Side-chain swaps in a minibinder against an Inovirus Gp2 family protein

The starting design is a 63-residue minibinder with an opening loop and two helices, lying against a largely helical face of an Inovirus Gp2 family protein from Alcaligenaceae. Every structure here is computed, and every change in binding is a prediction rather than a measurement.

Target: MKSHRYNPEYQAINFNTTLKALEVHPRLFVVRCDLRFPEVETLAQTDSRVITRFFASLKAKIRADLKRKEKAWRRKLSCNLNYVWVREYGDVNRKKHYHILLFLNKDVYHSLGDYLAIAGNLSSMIRQAWLSATNLNHPDFFPLVEFGRTFYLDKNSADIRFQIQGVLVIADYLAKNLTKRYGDGERSIGSSL

Starting binder: MKFDEDDLDFKEEYIDLLFEVYRKRFAEFFKNNTKFDLESYLELKKLVMEEFFKVVEEMRKKQ

In silico complex, binder last:
Amino acid sequence: MKSHRYNPEYQAINFNTTLKALEVHPRLFVVRCDLRFPEVETLAQTDSRVITRFFASLKAKIRADLKRKEKAWRRKLSCNLNYVWVREYGDVNRKKHYHILLFLNKDVYHSLGDYLAIAGNLSSMIRQAWLSATNLNHPDFFPLVEFGRTFYLDKNSADIRFQIQGVLVIADYLAKNLTKRYGDGERSIGSSL
Amino acid sequence: MKFDEDDLDFKEEYIDLLFEVYRKRFAEFFKNNTKFDLESYLELKKLVMEEFFKVVEEMRKKQ
Repeated sequence: MKSHRYNPEYQAINFNTTLKALEVHPRLFVVRCDLRFPEVETLAQTDSRVITRFFASLKAKIRADLKRKEKAWRRKLSCNLNYVWVREYGDVNRKKHYHILLFLNKDVYHSLGDYLAIAGNLSSMIRQAWLSATNLNHPDFFPLVEFGRTFYLDKNSADIRFQIQGVLVIADYLAKNLTKRYGDGERSIGSSL
Repeated sequence: MKFDEDDLDFKEEYIDLLFEVYRKRFAEFFKNNTKFDLESYLELKKLVMEEFFKVVEEMRKKQ
């Protein structure tokens, strides 16, 4: 008997999103993180659009940060955000949460920064975007965003195919078992494609 | 098999082990397949995940 199952459609989304991200930027910083809801009931946890608001907020924060960095570095910068997200429900608390991968231009963002900071780095930008999307306006909710492993992809590296494999293994593992909740009227996976 | 893959926790040591299995099998797999596409990726992944879960099961028996 097979020890695990993967949805081929989700695997294709993950593969194509990763390749598209490398077409846009030759060097990527890839961030895995989880987006969660508090134990208290909120309107955001039943709203299927919360994940769309998150990415809209994060894109806006990146645009603002690029303007600051362009002045400081005295050159034109770009960072086109690519991403994959999957929705899952907790077995115990029955609350939805999101597993995401973010693909960022490594030439602009090469680390998450200090997780204790409430502003001024990439980790705080991601956390602020989630708090904005969920309408939770206090830093005590920052732990609702949990960061995982990060990756570098370099299109010109001799190891690029192995680097891509590493990202895809994580992405596909996060997407397995989503069929348990398929058919509830919400999408279980999405991407920047 | 006693190990349930659905309960696999992505702890740091398991992620590093998974990448070691990939590294060992990657060069061999692509020696006979020069195209890097979705079909080839899925085939390699199947072989690697089967080996990975066997290794994890053996580690859990020692605990």

The binder's first helix lays L18, F19, Y22 and F26 along the target helix running from R161 to Y173, while binder E12 and D16 form salt bridges with target R149. Binder F36, in the connecting loop, and L38 and Y41, in the second helix, gather around target F15. Further along, binder K45 pairs with target D172. All swaps are in the binder, and each candidate is built on and compared with the current lead, initially this design.

The first candidate combines I15W, L18I and R23F, and it ranks lower. The original residues touch target R149, V169 and F162, respectively. The variant cannot be placed reliably, so its contacts offer no explanation, although a bulky tryptophan could plausibly crowd the site.

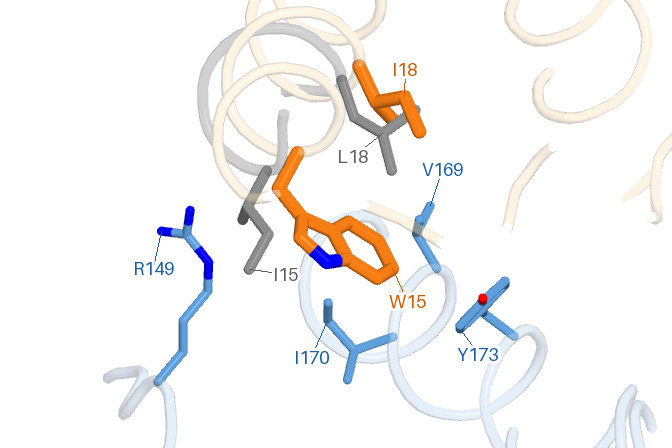
I15W and L18I near target R149, V169, I170 and Y173, with old side chains in gray, new ones in orange and target residues in blue. The close-ups each come from a single predicted structure, whose polar contacts are dashed; the description keeps to bonds found in a majority of the models.

K45S alone ranks far higher and becomes the current lead. The lysine in the second helix lay against target Y6 and formed a salt bridge with D172; serine keeps just a hydrogen bond to D172. Elsewhere, binder F10 gains contact with target R32 and H99, and binder E12 trades target R149 for R32. My inference is that the shorter side chain lets the binder settle differently, outweighing the lost charge pair.

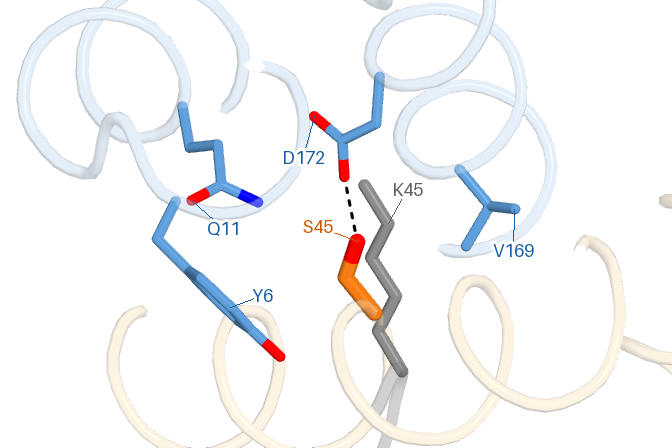
K45S with target Y6, Q11, V169 and D172.

With R23Y, F26D, F36E and L38F, the candidate comes out far behind in the prediction, and no trustworthy pose emerges. In the lead, these positions cover target F15 and the stretch from R161 to Q165. Replacing two interface phenylalanines with acids probably sacrifices nonpolar contact, but no swap is isolated.

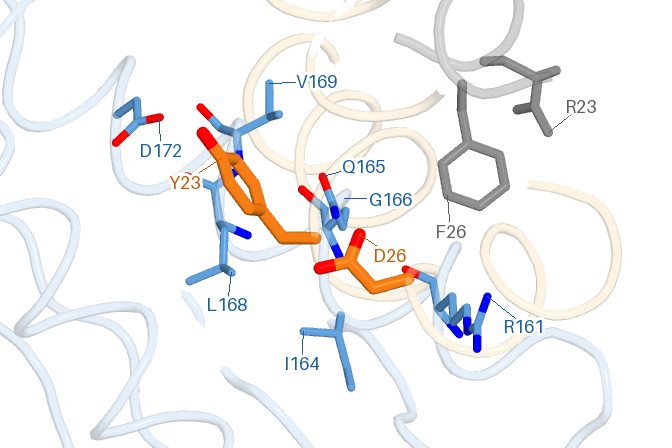
F26D and R23Y, laid onto the earlier design's pose, near target R161, I164 and Q165.

E12K, I15K and S45V together are predicted to destabilize the complex greatly. Binder E12 had paired with target R32, I15 had rested against target R32, I170 and Y173, and S45 had hydrogen-bonded to target D172. The new pose is uncertain, but lysines near that arginine would be expected to repel it, and valine has no hydroxyl to offer.

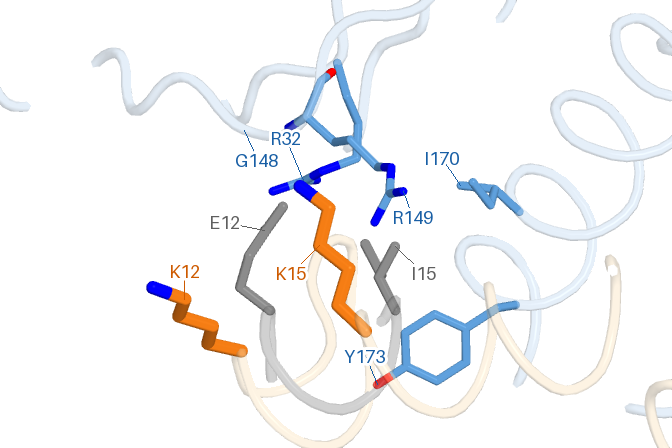
I15K and E12K, laid onto the earlier design's pose, near target R32, R149, I170 and Y173.

The set E12D, D16T, L18G and F53L ranks far lower, again without a dependable pose. It alters the acids that pair with target R32 and R149, shrinks the residue touching target H4, and removes the leucine covering target V169, I170 and Y173. Glycine also tends to loosen a helix, so several causes are possible.

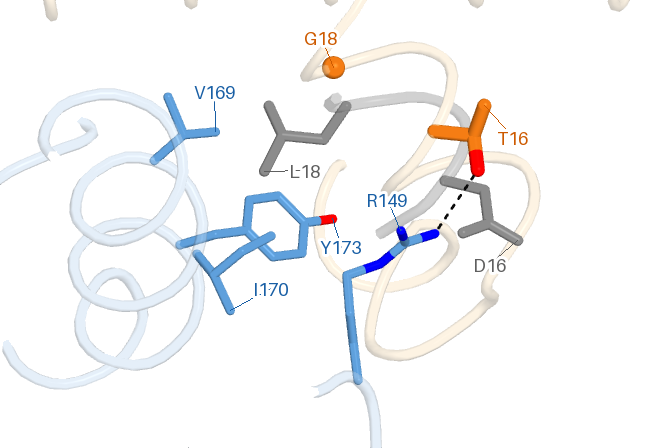
L18G and D16T near target R149, V169, I170 and Y173.

A candidate with L8M, F19Y, Y22S and L38A falls far behind in the prediction. Binder Y22 had spanned target F162, Q165, G166 and V169 and hydrogen-bonded to the target backbone; serine reaches only V169. Binder Y19 loses target I170, A38 loses target A12, and M8 touches target Y173 but lacks the backbone bond to K176. Losing the broad tyrosine surface at 22 is a likely contributor.

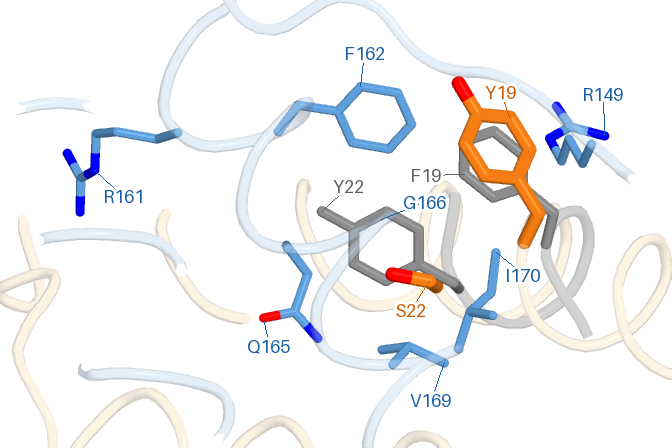
Y22S and F19Y with target R149, F162, Q165, G166, V169 and I170.

D9E, F19L, T34P and E50D are predicted to stabilize the complex, and all four carry forward. Binder L19 keeps the contact with target I170 while giving up R149 and G166. In the connecting loop, P34 turns a glancing contact with target R161 into a backbone hydrogen bond. Binder D50 forms a salt bridge with target R5 in place of a hydrogen bond to Y6, while E9 remains near the like-charged target D91. The new polar links may help, but the credit belongs to the group.

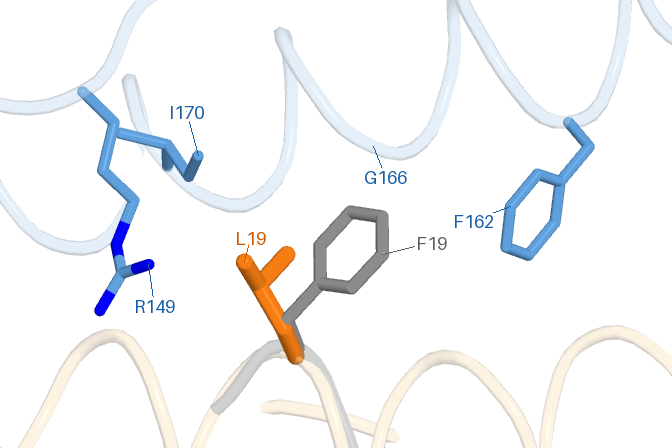
F19L with target R149, F162, G166 and I170.

Adding K2E, R23K and F30A puts the candidate ahead in the prediction, making it the current lead. Position 2 has no steady target contact either way, binder K23 touches target F162 as arginine did, and A30 largely withdraws from target R161. Those local changes explain little. Binder Y41, however, gains hydrogen bonds to the backbone of target L168 and V169, suggesting better seating even as binder S45 loses its bond to target D172.

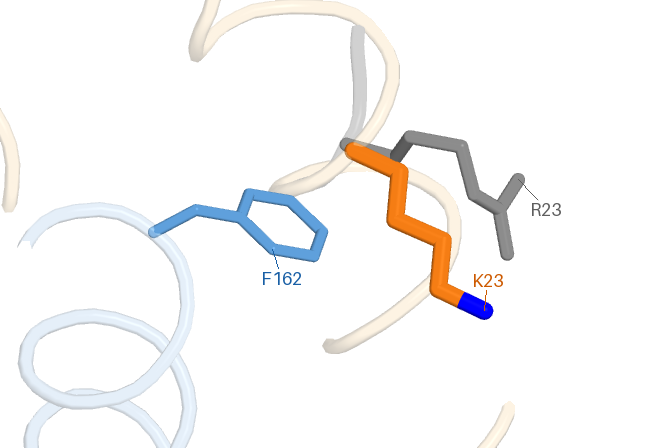
R23K beside target F162.

The combination D7W, A30T and F36K ranks far lower. Binder F36 had nestled among target F15, R161, I164 and Q165, whereas lysine touches only the positively charged R161. Binder W7 lies against target N177 and K180 but gives up the salt bridge to K180, and T30 adds contact with target R161. Vacating the phenylalanine's site and losing the charge pair are both plausible costs.

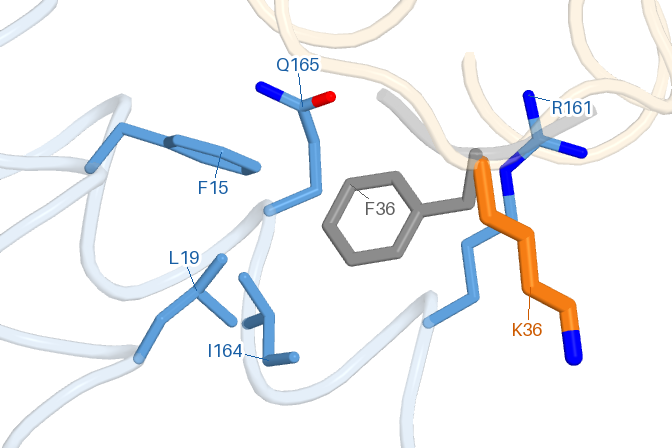
F36K with target F15, R161, I164 and Q165.

K11E, L19Y, A30D and K35W are predicted to destabilize the complex by a wide margin. Binder Y19 adds target G166 to its contacts, D30 gains a salt bridge with target R161, and W35 only grazes that arginine, as lysine did. Meanwhile, E11 loses the backbone bond to target Y173, and binder L8 and F10 lose their holds on target K176 and Y173. A loosened opening loop may outweigh the new contacts.

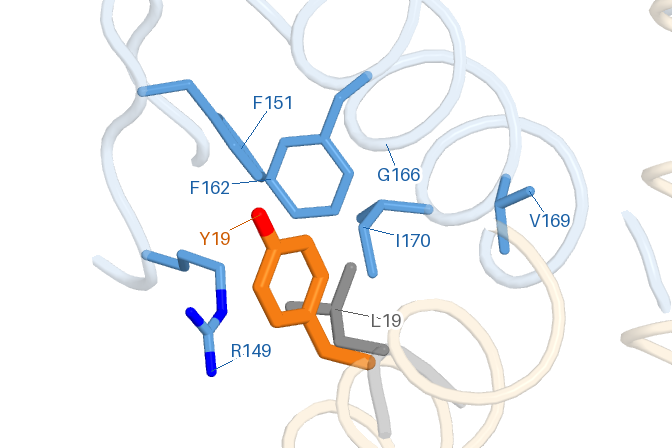
L19Y with target R149, F162, G166 and I170.

On its own, F26L ranks lower. The phenylalanine in the first helix covered target R161 and F162, while leucine reaches only F162. Binder Y22 also loses its bond to the backbone of target G166, gaining one to Q165 instead. The larger, flat ring seems to suit this patch better.

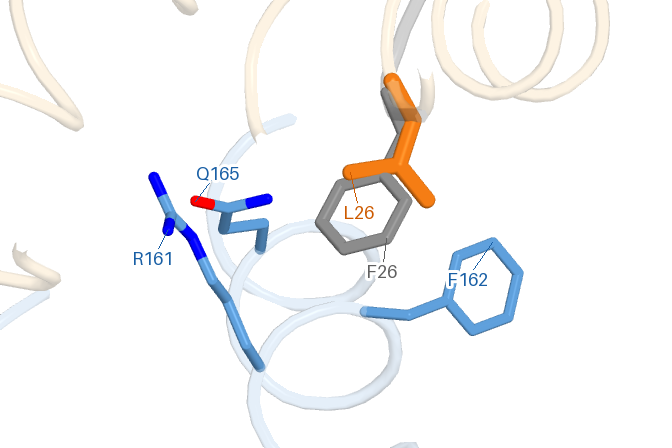
F26L with target R161, F162 and Q165.

S40V, also a lone swap, comes out behind in the prediction. Both residues, early in the second helix, merely brush the target near R161. Next door, though, binder Y41 loses contact with target Q165 and its bonds to the backbone of L168 and V169. The branched valine may disturb how the helix presents that tyrosine.

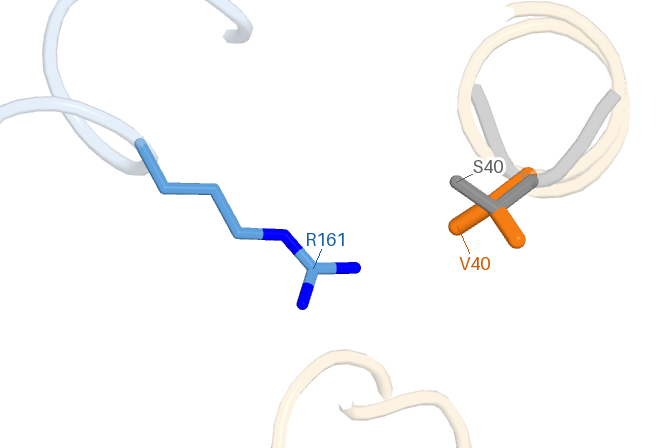
S40V near target R161.

With Y14N, D37T and M49F, the candidate ranks about level, so the current lead stays. Binder N14 keeps contact with target Y173 and adds a hydrogen bond, while position 37 stays at the fringe of target F15. Binder F49 retains target D172 and Y173 but loses methionine's contacts with Y6 and V169. The gains and losses may cancel.

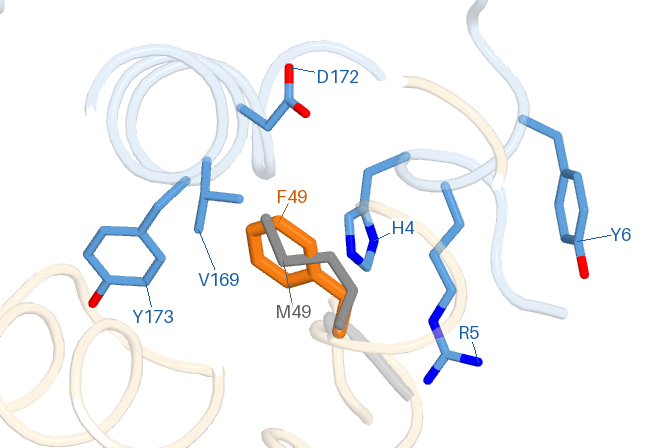
M49F with target Y6, V169, D172 and Y173.

Y14N and M49F, this time with M59E, leave predicted stability essentially unchanged and are not kept. Binder N14 again bonds to target Y173, and position 59 stays off the interface. Here F49 keeps all of methionine's partners, so its contact losses in the previous candidate are not inevitable.

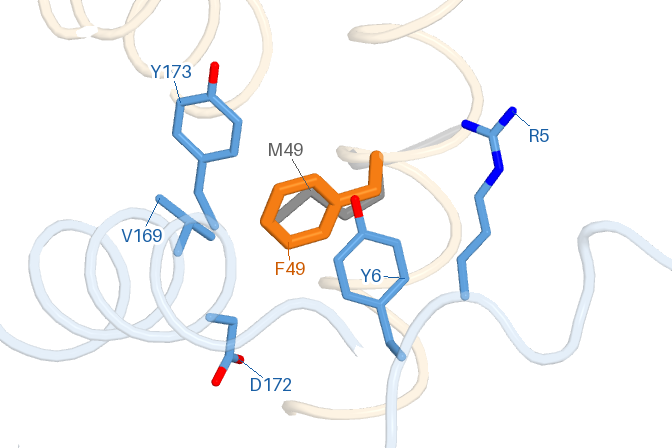
M49F among target R5, Y6, V169, D172 and Y173.

L18F, S45Q and F53P land far behind in the prediction. Binder F18 still touches target V169 and Y173. Binder Q45 trades serine's bond to target Q11 for bonds to target D172 and the backbone of L168, while binder Y41 loses its bonds to the target backbone, as though displaced. Proline abandons the contacts of binder F53 with target R5 and K176 and may also kink the second helix.

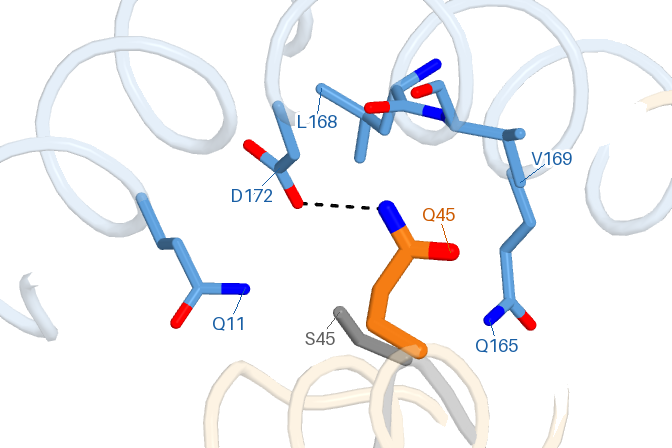
S45Q with target Q11, L168, V169 and D172.

The candidate carrying L8V, M49F and R60F ranks about the same and is set aside. Binder V8 keeps the bond to target K176, which runs through the backbone and needs no particular side chain. Binder F49 matches methionine's contacts, and position 60 has no steady partner before or after.

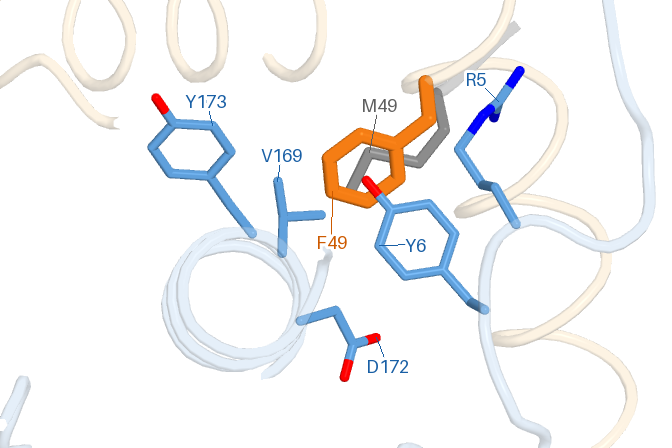
M49F near target Y6, V169, D172 and Y173.

D7H, E12W, L19R and Y22K rank far lower. Binder W12 spreads across target R32, G148, R149, F151 and I170 but forfeits the salt bridge to R32, and H7 reduces the salt bridge with target K180 to a hydrogen bond. Binder R19 brings positive charge close to target R149, while K22 loses the tyrosine's bonds to the target backbone. Extra surface apparently cannot offset these mismatches.

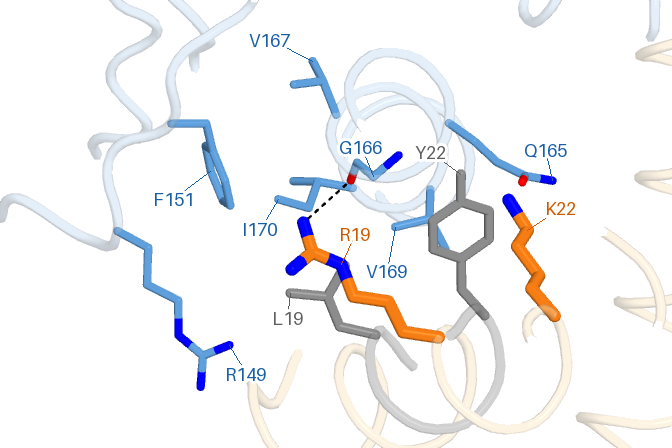
Y22K and L19R with target R149, Q165, G166, V169 and I170.

D6Q, L42N and M49W are predicted to destabilize the complex. Binder Q6 loses the backbone bond to target K180, and N42 hardly reaches target Q11, which leucine had covered. Binder W49 gains target K176 but leaves Y6 and V169, and binder Y41 again loses its bonds to the target backbone. Tryptophan may be too large here, though the swaps cannot be separated.

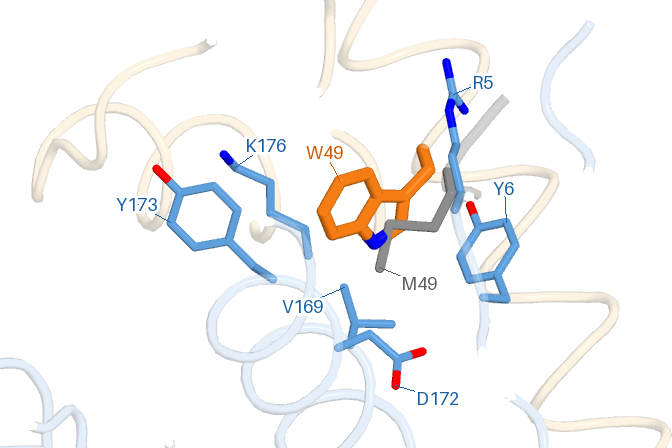
M49W with target Y6, V169, D172, Y173 and K176.

The best design overall carries K2E, D9E, F19L, R23K, F30A, T34P, K45S and E50D. It ranks far higher than the start, and its interface is predicted with confidence.

Final binder: MEFDEDDLEFKEEYIDLLLEVYKKRFAEFAKNNPKFDLESYLELSKLVMDEFFKVVEEMRKKQ

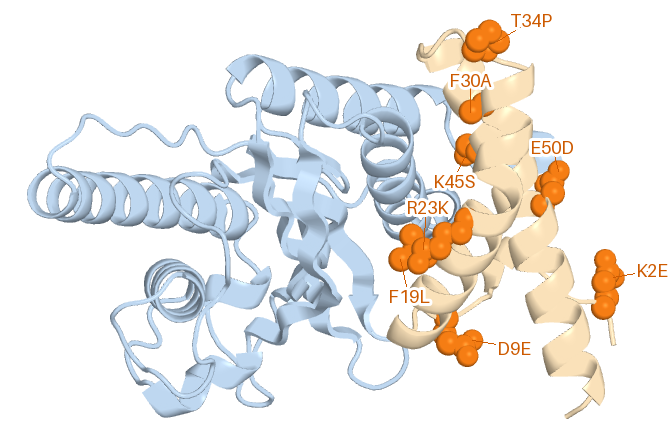
The final complex, with the target in pale blue, the binder in pale orange and side chains that differ from the start as orange spheres.

The predictions favor a binder that covers the target helix from R161 to Y173 with aromatic and aliphatic side chains. That means phenylalanine at 26 and 36, tyrosines at 22 and 41 that can reach the target backbone, and nonpolar residues at 15, 18 and 19. Methionine and phenylalanine both appear acceptable at 49. Around this core, they favor acids at binder 7, 12, 16 and 50, facing target K180, R32, R149 and R5, and an opening loop that holds F10 against the target and keeps its backbone bonds.

The clearest single-swap evidence is for serine over lysine at 45, phenylalanine over leucine at 26, and serine over valine at 40. From the grouped swaps, more tentatively, the predictions argue against positive charges near target R32 and R149, charged or tiny replacements for the core aromatics, tyrosine at 19, and glycine or proline within the contacting helices.